Side-chain preferences of a nanobody against a CysO-cysteine peptidase

An aspartate on a helix of the CysO-cysteine peptidase from Planctomycetota marked the site examined here, with a lysine beside it and aromatic loop residues nearby. All structures and binding outcomes were computed, and none was tested by experiment.

Target sequence: MLCIDKDKLSEIEKEARQSYPVECCGLLLGTNTSEKKVIEVRSIRNTNTERSHDRYEIEGREFIKADKEAARKGLQIIGIYHSHPDHPAIPSDFDTEHAWCGYSYLIAAVENGIKIEIRSWVFDDEKKVFQEEEINES

Starting nanobody: DVQLVESGGGLVQPGGSLRLSCVASGFTFSNYVMGWVRQAPGKGLEWVSEIARPGHTYYADSVKGRFAISRDNAKNTLYLQMNRLKPEDTAVYYCARGDYDDDHYEYAGQGTQVTVSS

Predicted starting complex, target first:
């Protein structure tokens, strides 16, 4: 289960609309004690120049920077978010090939630049597939 | 006190491999980003690689595809697997603990010498 405040979720929705028809992406920083709780949303420039409309890429440098910042605040990286312009909020084969076990994958589908659907997924390392994760919005 | 003890260096021919180790003490190893830096003769420090707490890695272009950084938090140990070594990899290699600032590293050991020569 991913716990996220409405204002954080709204930040992601706004970025997804503003980035349309290009995929946006970023990191979810927070705590993962009894449940995942998003404390900070960190937008990262999508560096996939070849397939930016249906793929994203986050450089390892950005993961390192985010982890150092999270450590300073007593937080950790708990997930990744990205948008799907004109595609469902379901992990693609590309997303599956690049999955980190245990991370929440928060996907914002943006239909025609307007309609937003957000779903969250966690990669099951034993089954090698994504399982849908409940979002608890507060 | 923070201590970082590097080992595993040596003399190796071009194309060879070495595995460096760094044993950490005096701090909670699993709470830090860790990395490797190196210093070639007569040169300044060059960043080589970093590994985040959850295991995300990043490499300098000069070593990408040849070097593999890893960590074993249970043993408080950082590793660098170096393959297809080149003469330009000749350097003293230092284990580095990431500071909370992106541009700073802390290291406390003597380093380990890697020499790649025919």
């Amino acid at each position: 289960m991913l716990c996220i405040d409405k204002d954080k979720l709204s930040e992601i929705e706004k970025e997804a609309r503003q980035s349309y028809p290009v995929e946006c992406c970023g990191l979810l920083l927070g705590t993962n004690t009894s449940e995942k709780k998003v404390i900070e949303v960190r937008s990262i420039r999508n560096t996939n120049t070849e397939r930016s409309h249906d793929r994203y890429e986050i450089e390892g440098r950005e993961f390192i920077k985010a982890d150092k910042e999270a450590a300073r605040k007593g937080l950790q990286i708990i997930g990744i978010y990205h948008s799907h312009p004109d595609h469902p909020a379901i992990p693609s084969d590309f997303d599956t090939e690049h999955a980190w076990c245990g991370y929440s994958y928060l996907i914002a589908a943006v239909e025609n630049g307007i309609k937003i659907e957000i779903r969250s997924w966690v990669f099951d390392d034993e089954k090698k597939v994504f399982q849908e994760e409940e979002i608890n919005e507060s | 006190d923070v201590q970082l003890v590097e080992s595993g260096g040596g003399l190796v021919q071009p194309g060879g491999s070495l595995r460096l180790s760094c044993v950490a003490s005096g701090f909670t190893f699993s709470n830090y980003v860790m990395g490797w830096v190196r210093q070639a003769p007569g040169k300044g420090l060059e960043w080589v690689s970093e590994i985040a707490r959850p295991g995300h890695t990043y490499y300098a272009d000069s070593v990408k595809g040849r070097f593999a950084i890893s960590r074993d938090n249970a043993k408080n140990t950082l590793y660098l697997q170096m393959n297809r070594l080149k003469p330009e990899d000749t350097a003293v290699y230092y284990c580095a603990r990431g500071d909370y600032d992106d541009d700073h590293y802390e290291y406390a050991g003597q380093g380990t010498q890697v020499t790649v020569s025919s």

Numbering ran sequentially along each chain, without an antibody scheme. The aspartate was the target's Asp67, and its neighbour Lys68 formed a salt bridge with the binder's Glu50. Every replacement was made in the binder, and each mutant was compared with the best design so far, called the working design.

The first mutant changed Arg53 to Trp. The arginine had formed a salt bridge with the target's Asp67, hydrogen-bonded to the backbone of Asp67 and Leu75, and rested against Ala71. Modelling suggested that the replacement loosened binding greatly. No reliable pose emerged, probably because a neutral indole could not reproduce this polar network.

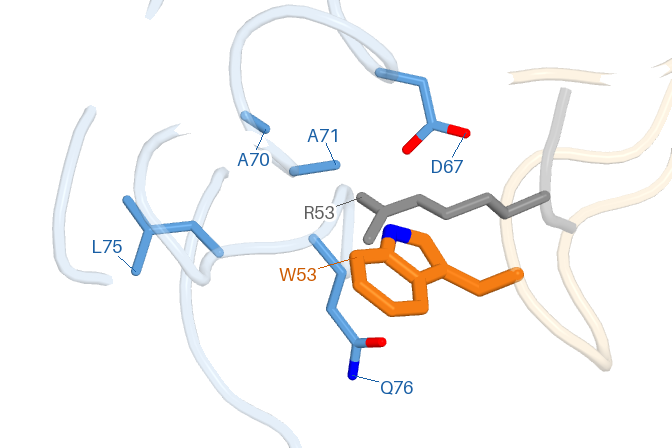
Arg53 to Trp beside target Asp67, Ala71 and Leu75, with the old side chain gray, the new orange and target residues blue. Dashes in these pictures mark polar contacts in a single prediction; some don't hold up in repeat predictions, and the text doesn't count them.

Tyr105 to Ser removed a ring that only grazed the target's Lys68. Predicted affinity increased, and this became the working design. The serine made no lasting contact, while the binder's Tyr58 gained a hydrogen bond to target Arg61 and its Tyr100 left target Ala71. These shifts did not clearly explain the gain.

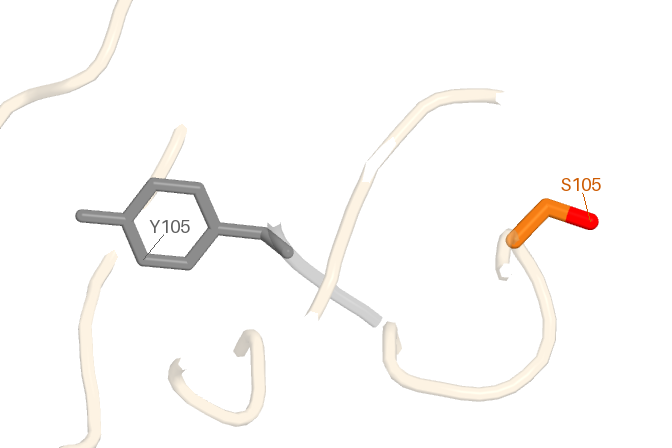
Tyr105 to Ser, with the old binder superposed on the new pose and no target residue near enough to draw.

Arg53 to Lys altered the side chain that engaged target Asp67, Ala71 and Leu75. It was predicted to disfavor binding strongly, and the complex could not be modelled with confidence. Positive charge alone was apparently insufficient, as lysine lacks the flat guanidinium that spreads hydrogen bonds across several partners.

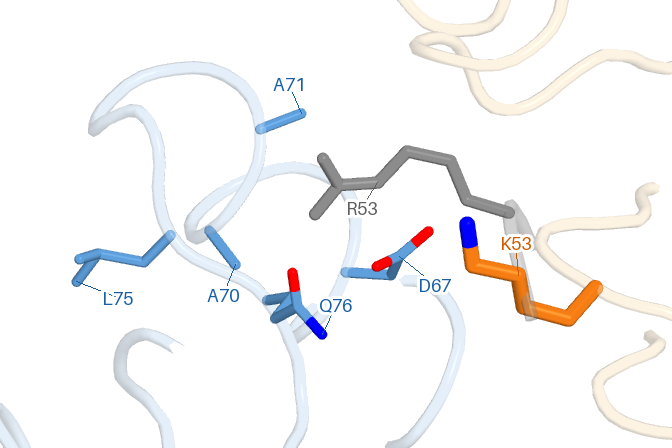
Arg53 to Lys, superposed on the earlier pose, with target Asp67, Ala71 and Leu75.

Gly98 to Thr was paired with His104 to Thr. The glycine backbone had hydrogen-bonded to target Lys68, whereas the histidine had no stable partner on the target. The prediction signalled an affinity gain, and both were carried forward. Thr98 packed against Lys68 in place of the hydrogen bond, and the binder's Tyr100 settled onto target Lys68 and Ala71, although its Tyr58 lost the bond to Arg61. Closer packing around the lysine may have helped, but neither replacement was tested alone.

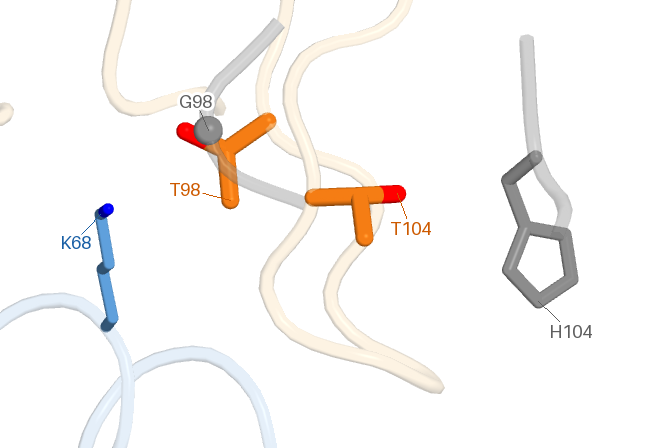
Gly98 to Thr and His104 to Thr, with target Lys68.

Val33 to Asn and Tyr100 to Leu came together. The valine had lain against target Asp67 and Lys68, and the tyrosine against Lys68 and Ala71. The model suggested much looser binding and gave no dependable pose. Disrupted packing around the lysine was a plausible cause, through either replacement or both.

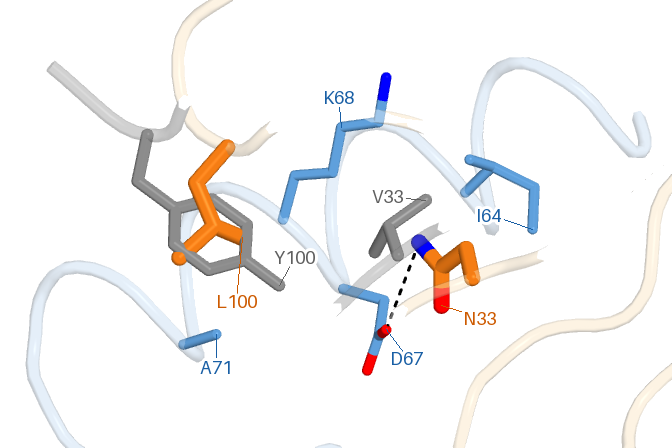
Val33 to Asn and Tyr100 to Leu, with target Asp67, Lys68 and Ala71.

Pro54 to Ile accompanied Tyr58 to His. The proline had brushed target Asp67, Trp100 and Tyr103, and the tyrosine had covered Gly60 and Arg61. Predicted affinity held roughly level, and the working design was retained. Ile54 leaned on target Tyr103 and His58 kept the tyrosine's contacts, suggesting some tolerance at both positions.

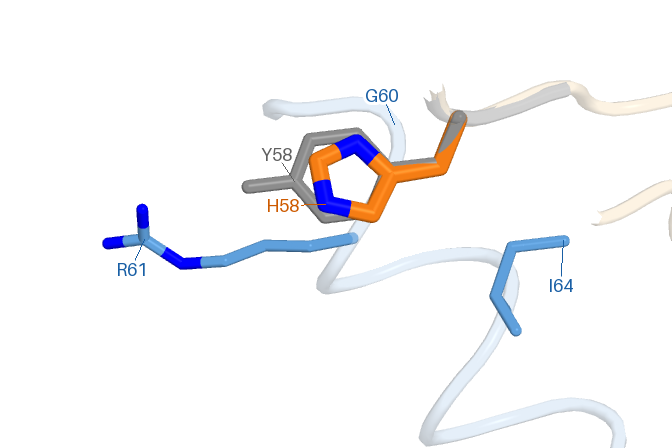
Tyr58 to His, with target Gly60, Arg61 and Ile64.

His56 to Gly removed a ring that sat among target Phe63, Trp100 and Tyr103 and hydrogen-bonded to the last. This strongly disfavored predicted binding, leaving no credible pose. Without a side chain, glycine presumably left the aromatic patch uncovered.

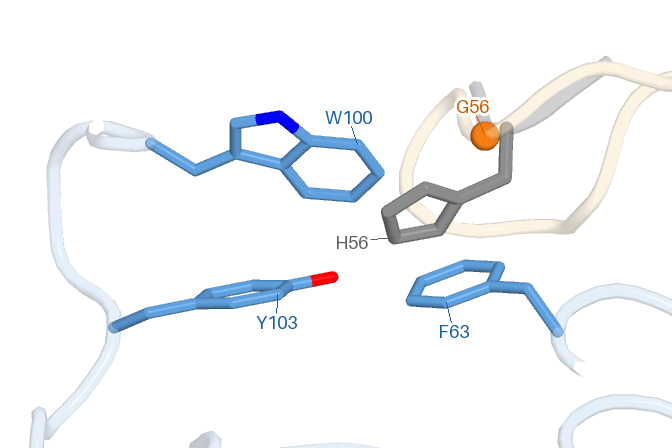
His56 to Gly, with target Phe63, Trp100 and Tyr103.

Ala52 to Arg was combined with Tyr58 to Phe. The alanine had touched target Asp67, and the tyrosine Gly60 and Arg61. The calculation pointed to a large affinity loss and could not place the binder reliably. Arginine may have been too bulky so close to the helix, although its effect was not isolated.

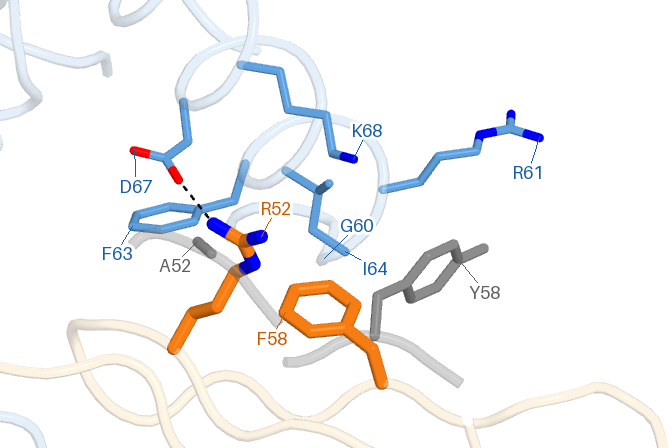
Ala52 to Arg and Tyr58 to Phe, with target Gly60, Arg61 and Asp67.

Ala52 to Asp and Tyr100 to Lys replaced the alanine against target Asp67 and the ring over target Lys68 and Ala71. Modelling suggested far looser binding, with no trustworthy pose. Each replacement would have put a charge near a like charge on the target, so repulsion at either could have contributed.

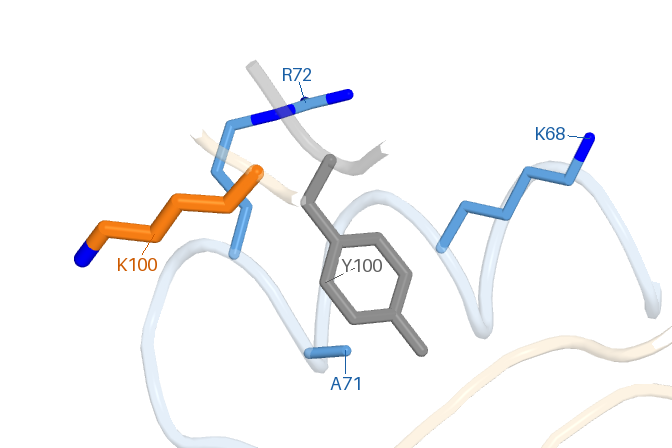
Tyr100 to Lys, superposed on the earlier pose, with target Lys68, Ala71 and Arg72.

Tyr100 to Trp enlarged the binder's ring lying on target Lys68 and Ala71. Computed affinity decreased as a result. The tryptophan contacted target Arg72 instead, which suggested that the indole fitted the tyrosine's place poorly.

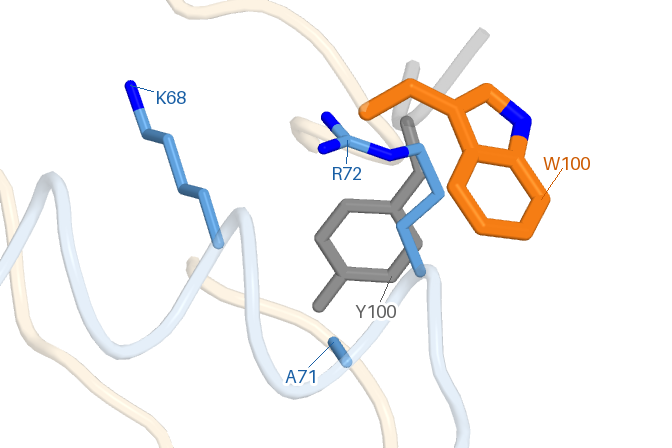
Binder Tyr100 to Trp, with target Lys68, Ala71 and Arg72.

Tyr58 to Glu was joined by Asp103 to Gln. The tyrosine had rested on target Gly60 and Arg61, while the aspartate had scarcely reached Lys68 and Arg72. The pair was predicted to be about neutral for binding and was not kept. Glu58 preserved the packing and hydrogen-bonded to the Arg61 backbone, and Gln103 lay against Lys68, so added contacts brought no evident net benefit.

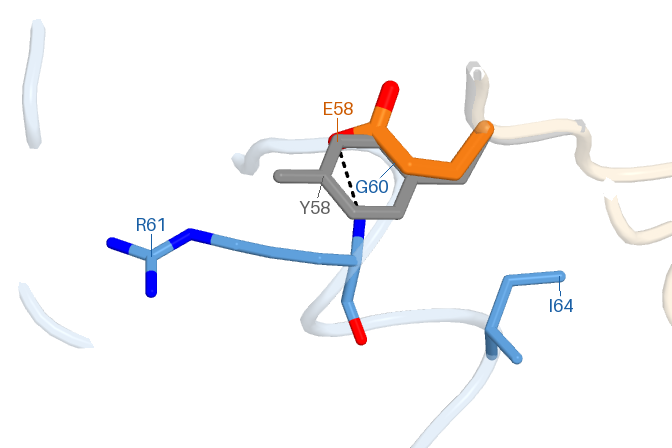
Tyr58 to Glu, with target Gly60, Arg61 and Ile64.

Pro54 to Met and His56 to Val both faced the aromatic patch. The proline had skimmed target Asp67, Trp100 and Tyr103, and the histidine had engaged Phe63, Trp100 and Tyr103. The prediction indicated an affinity loss. Val56 still touched Phe63 and Trp100, Met54 reached Tyr103, and the binder's Ala52 met Phe63. The hydrogen bond to Tyr103 was gone, however, and nonpolar packing perhaps could not compensate.

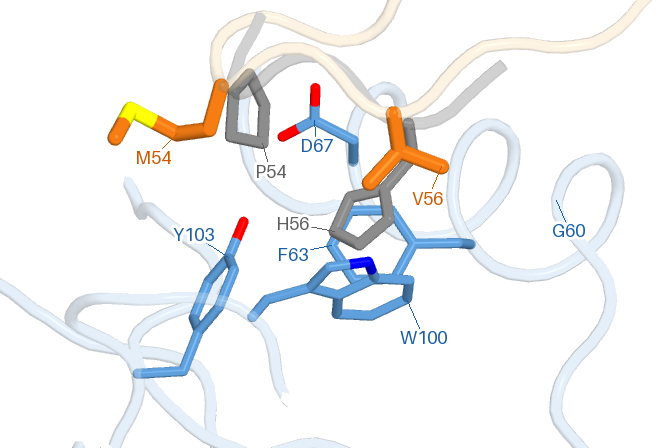
Pro54 to Met and His56 to Val, with target Phe63, Trp100 and Tyr103.

Tyr100 to Phe took the hydroxyl from the ring against target Lys68 and Ala71. The modelled complex suggested looser binding. Phe100 retained only Ala71, and the binder's Val33 left target Asp67, although its Tyr58 regained the hydrogen bond to Arg61. The hydroxyl may have helped to position the ring, but no hydrogen bond from it to the target was seen.

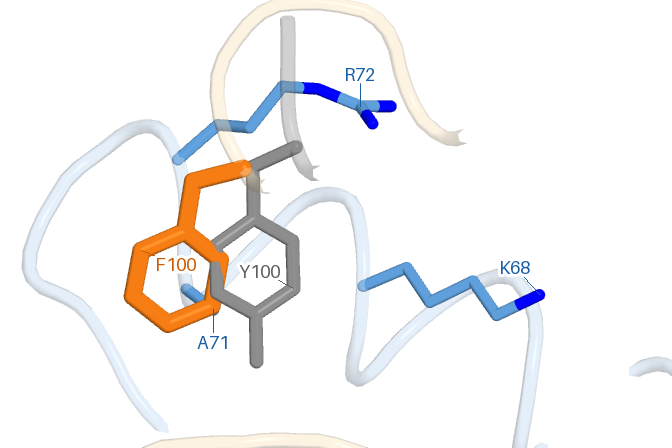
Tyr100 to Phe, with target Lys68, Ala71 and Arg72.

His56 to Thr put a small polar side chain where the imidazole had met target Phe63, Trp100 and Tyr103. Predicted affinity fell sharply, and no reliable pose remained. Threonine was probably too short both to cover the patch and to bond with Tyr103.

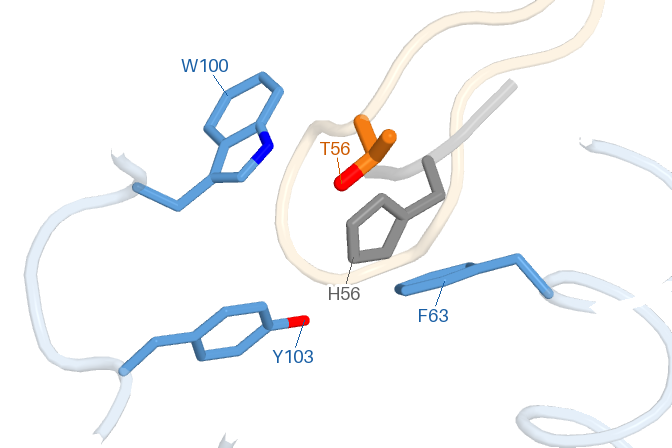
His56 to Thr, with target Phe63, Trp100 and Tyr103.

Arg53 to Ile and Tyr58 to Leu introduced aliphatic side chains. The arginine had held target Asp67, Ala71 and Leu75, and the tyrosine Gly60 and Arg61. Together they strongly disfavored computed binding, and the binder's placement became uncertain. Loss of the arginine was the likely cause, given its earlier single replacements.

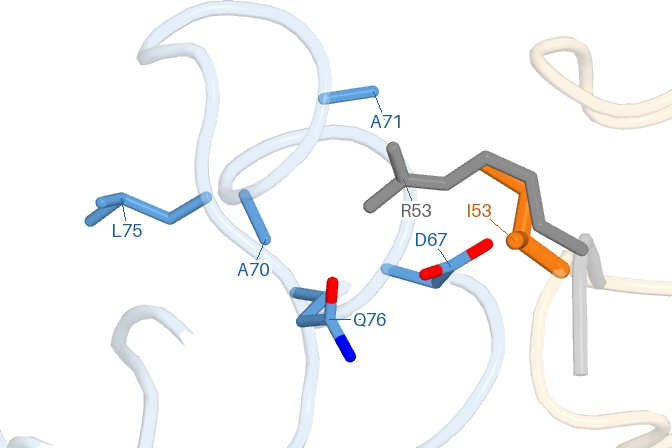
Arg53 to Ile, superposed on the earlier pose, with target Asp67, Ala71 and Leu75.

Tyr58 to Asp exchanged the ring over target Gly60 and Arg61 for a short acid. The calculation signalled an affinity gain, and the mutant became the working design. Asp58 touched the same residues, while the binder's Val33 lost contact with target Asp67. A negative charge near Arg61 may have helped, but no salt bridge appeared, and glutamate here had been neutral alongside Asp103 to Gln, so the reason remained uncertain.

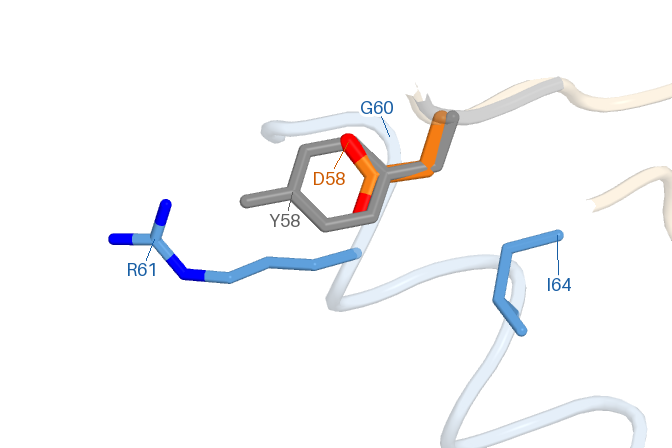
Tyr58 to Asp, with target Gly60, Arg61 and Ile64.

Arg53 to Gln placed a neutral amide where the guanidinium had bridged target Asp67 and Leu75 beside Ala71. Modelling suggested far looser binding and yielded no convincing pose. Glutamine can donate hydrogen bonds, but it presumably lacked the necessary reach and charge.

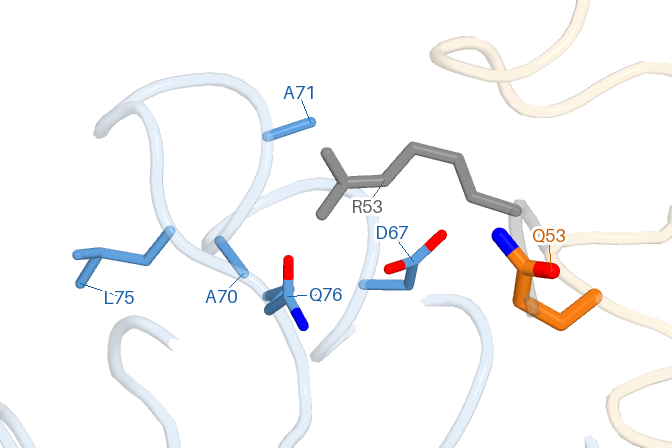
Arg53 to Gln, superposed on the earlier pose, with target Asp67, Ala71 and Leu75.

The best design overall carried Tyr58 to Asp, Gly98 to Thr, His104 to Thr and Tyr105 to Ser. It was predicted to bind far better than the starting nanobody. In its confidently modelled interface, the binder's Asp103 also formed a salt bridge with target Lys68, and the backbone of its Tyr100 hydrogen-bonded to target Arg72.

Final nanobody: DVQLVESGGGLVQPGGSLRLSCVASGFTFSNYVMGWVRQAPGKGLEWVSEIARPGHTDYADSVKGRFAISRDNAKNTLYLQMNRLKPEDTAVYYCARTDYDDDTSEYAGQGTQVTVSS

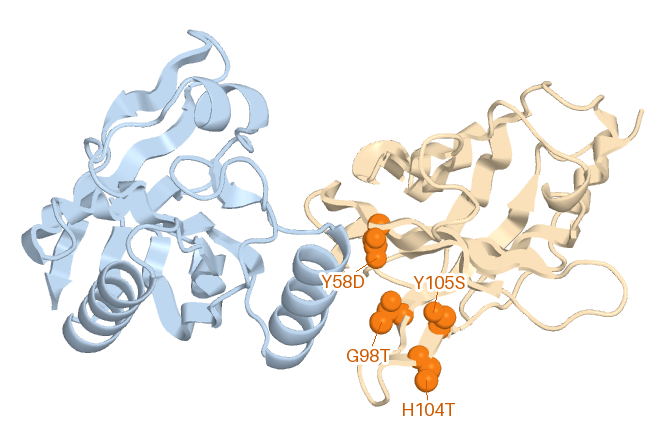
The final complex, with the target pale blue, the binder pale orange and side chains that differ from the start as orange spheres.

Taken together, the predictions favored a binder with arginine at 53 to engage target Asp67 and the Leu75 backbone, and histidine at 56 to cover the aromatic patch and bond to target Tyr103. At binder position 100 they preferred tyrosine to phenylalanine or tryptophan. Target Lys68 was enclosed by packing from the binder's Val33, Thr98 and Tyr100, with Glu50 and Asp103 answering its charge. Binder position 58 tolerated several side chains and fared best with aspartate, while serine was preferred to tyrosine at 105. The predictions argued most firmly against replacing Arg53 or His56 and, on the weaker evidence of paired replacements, against a bulky or charged residue at 52 or a polar one at 33.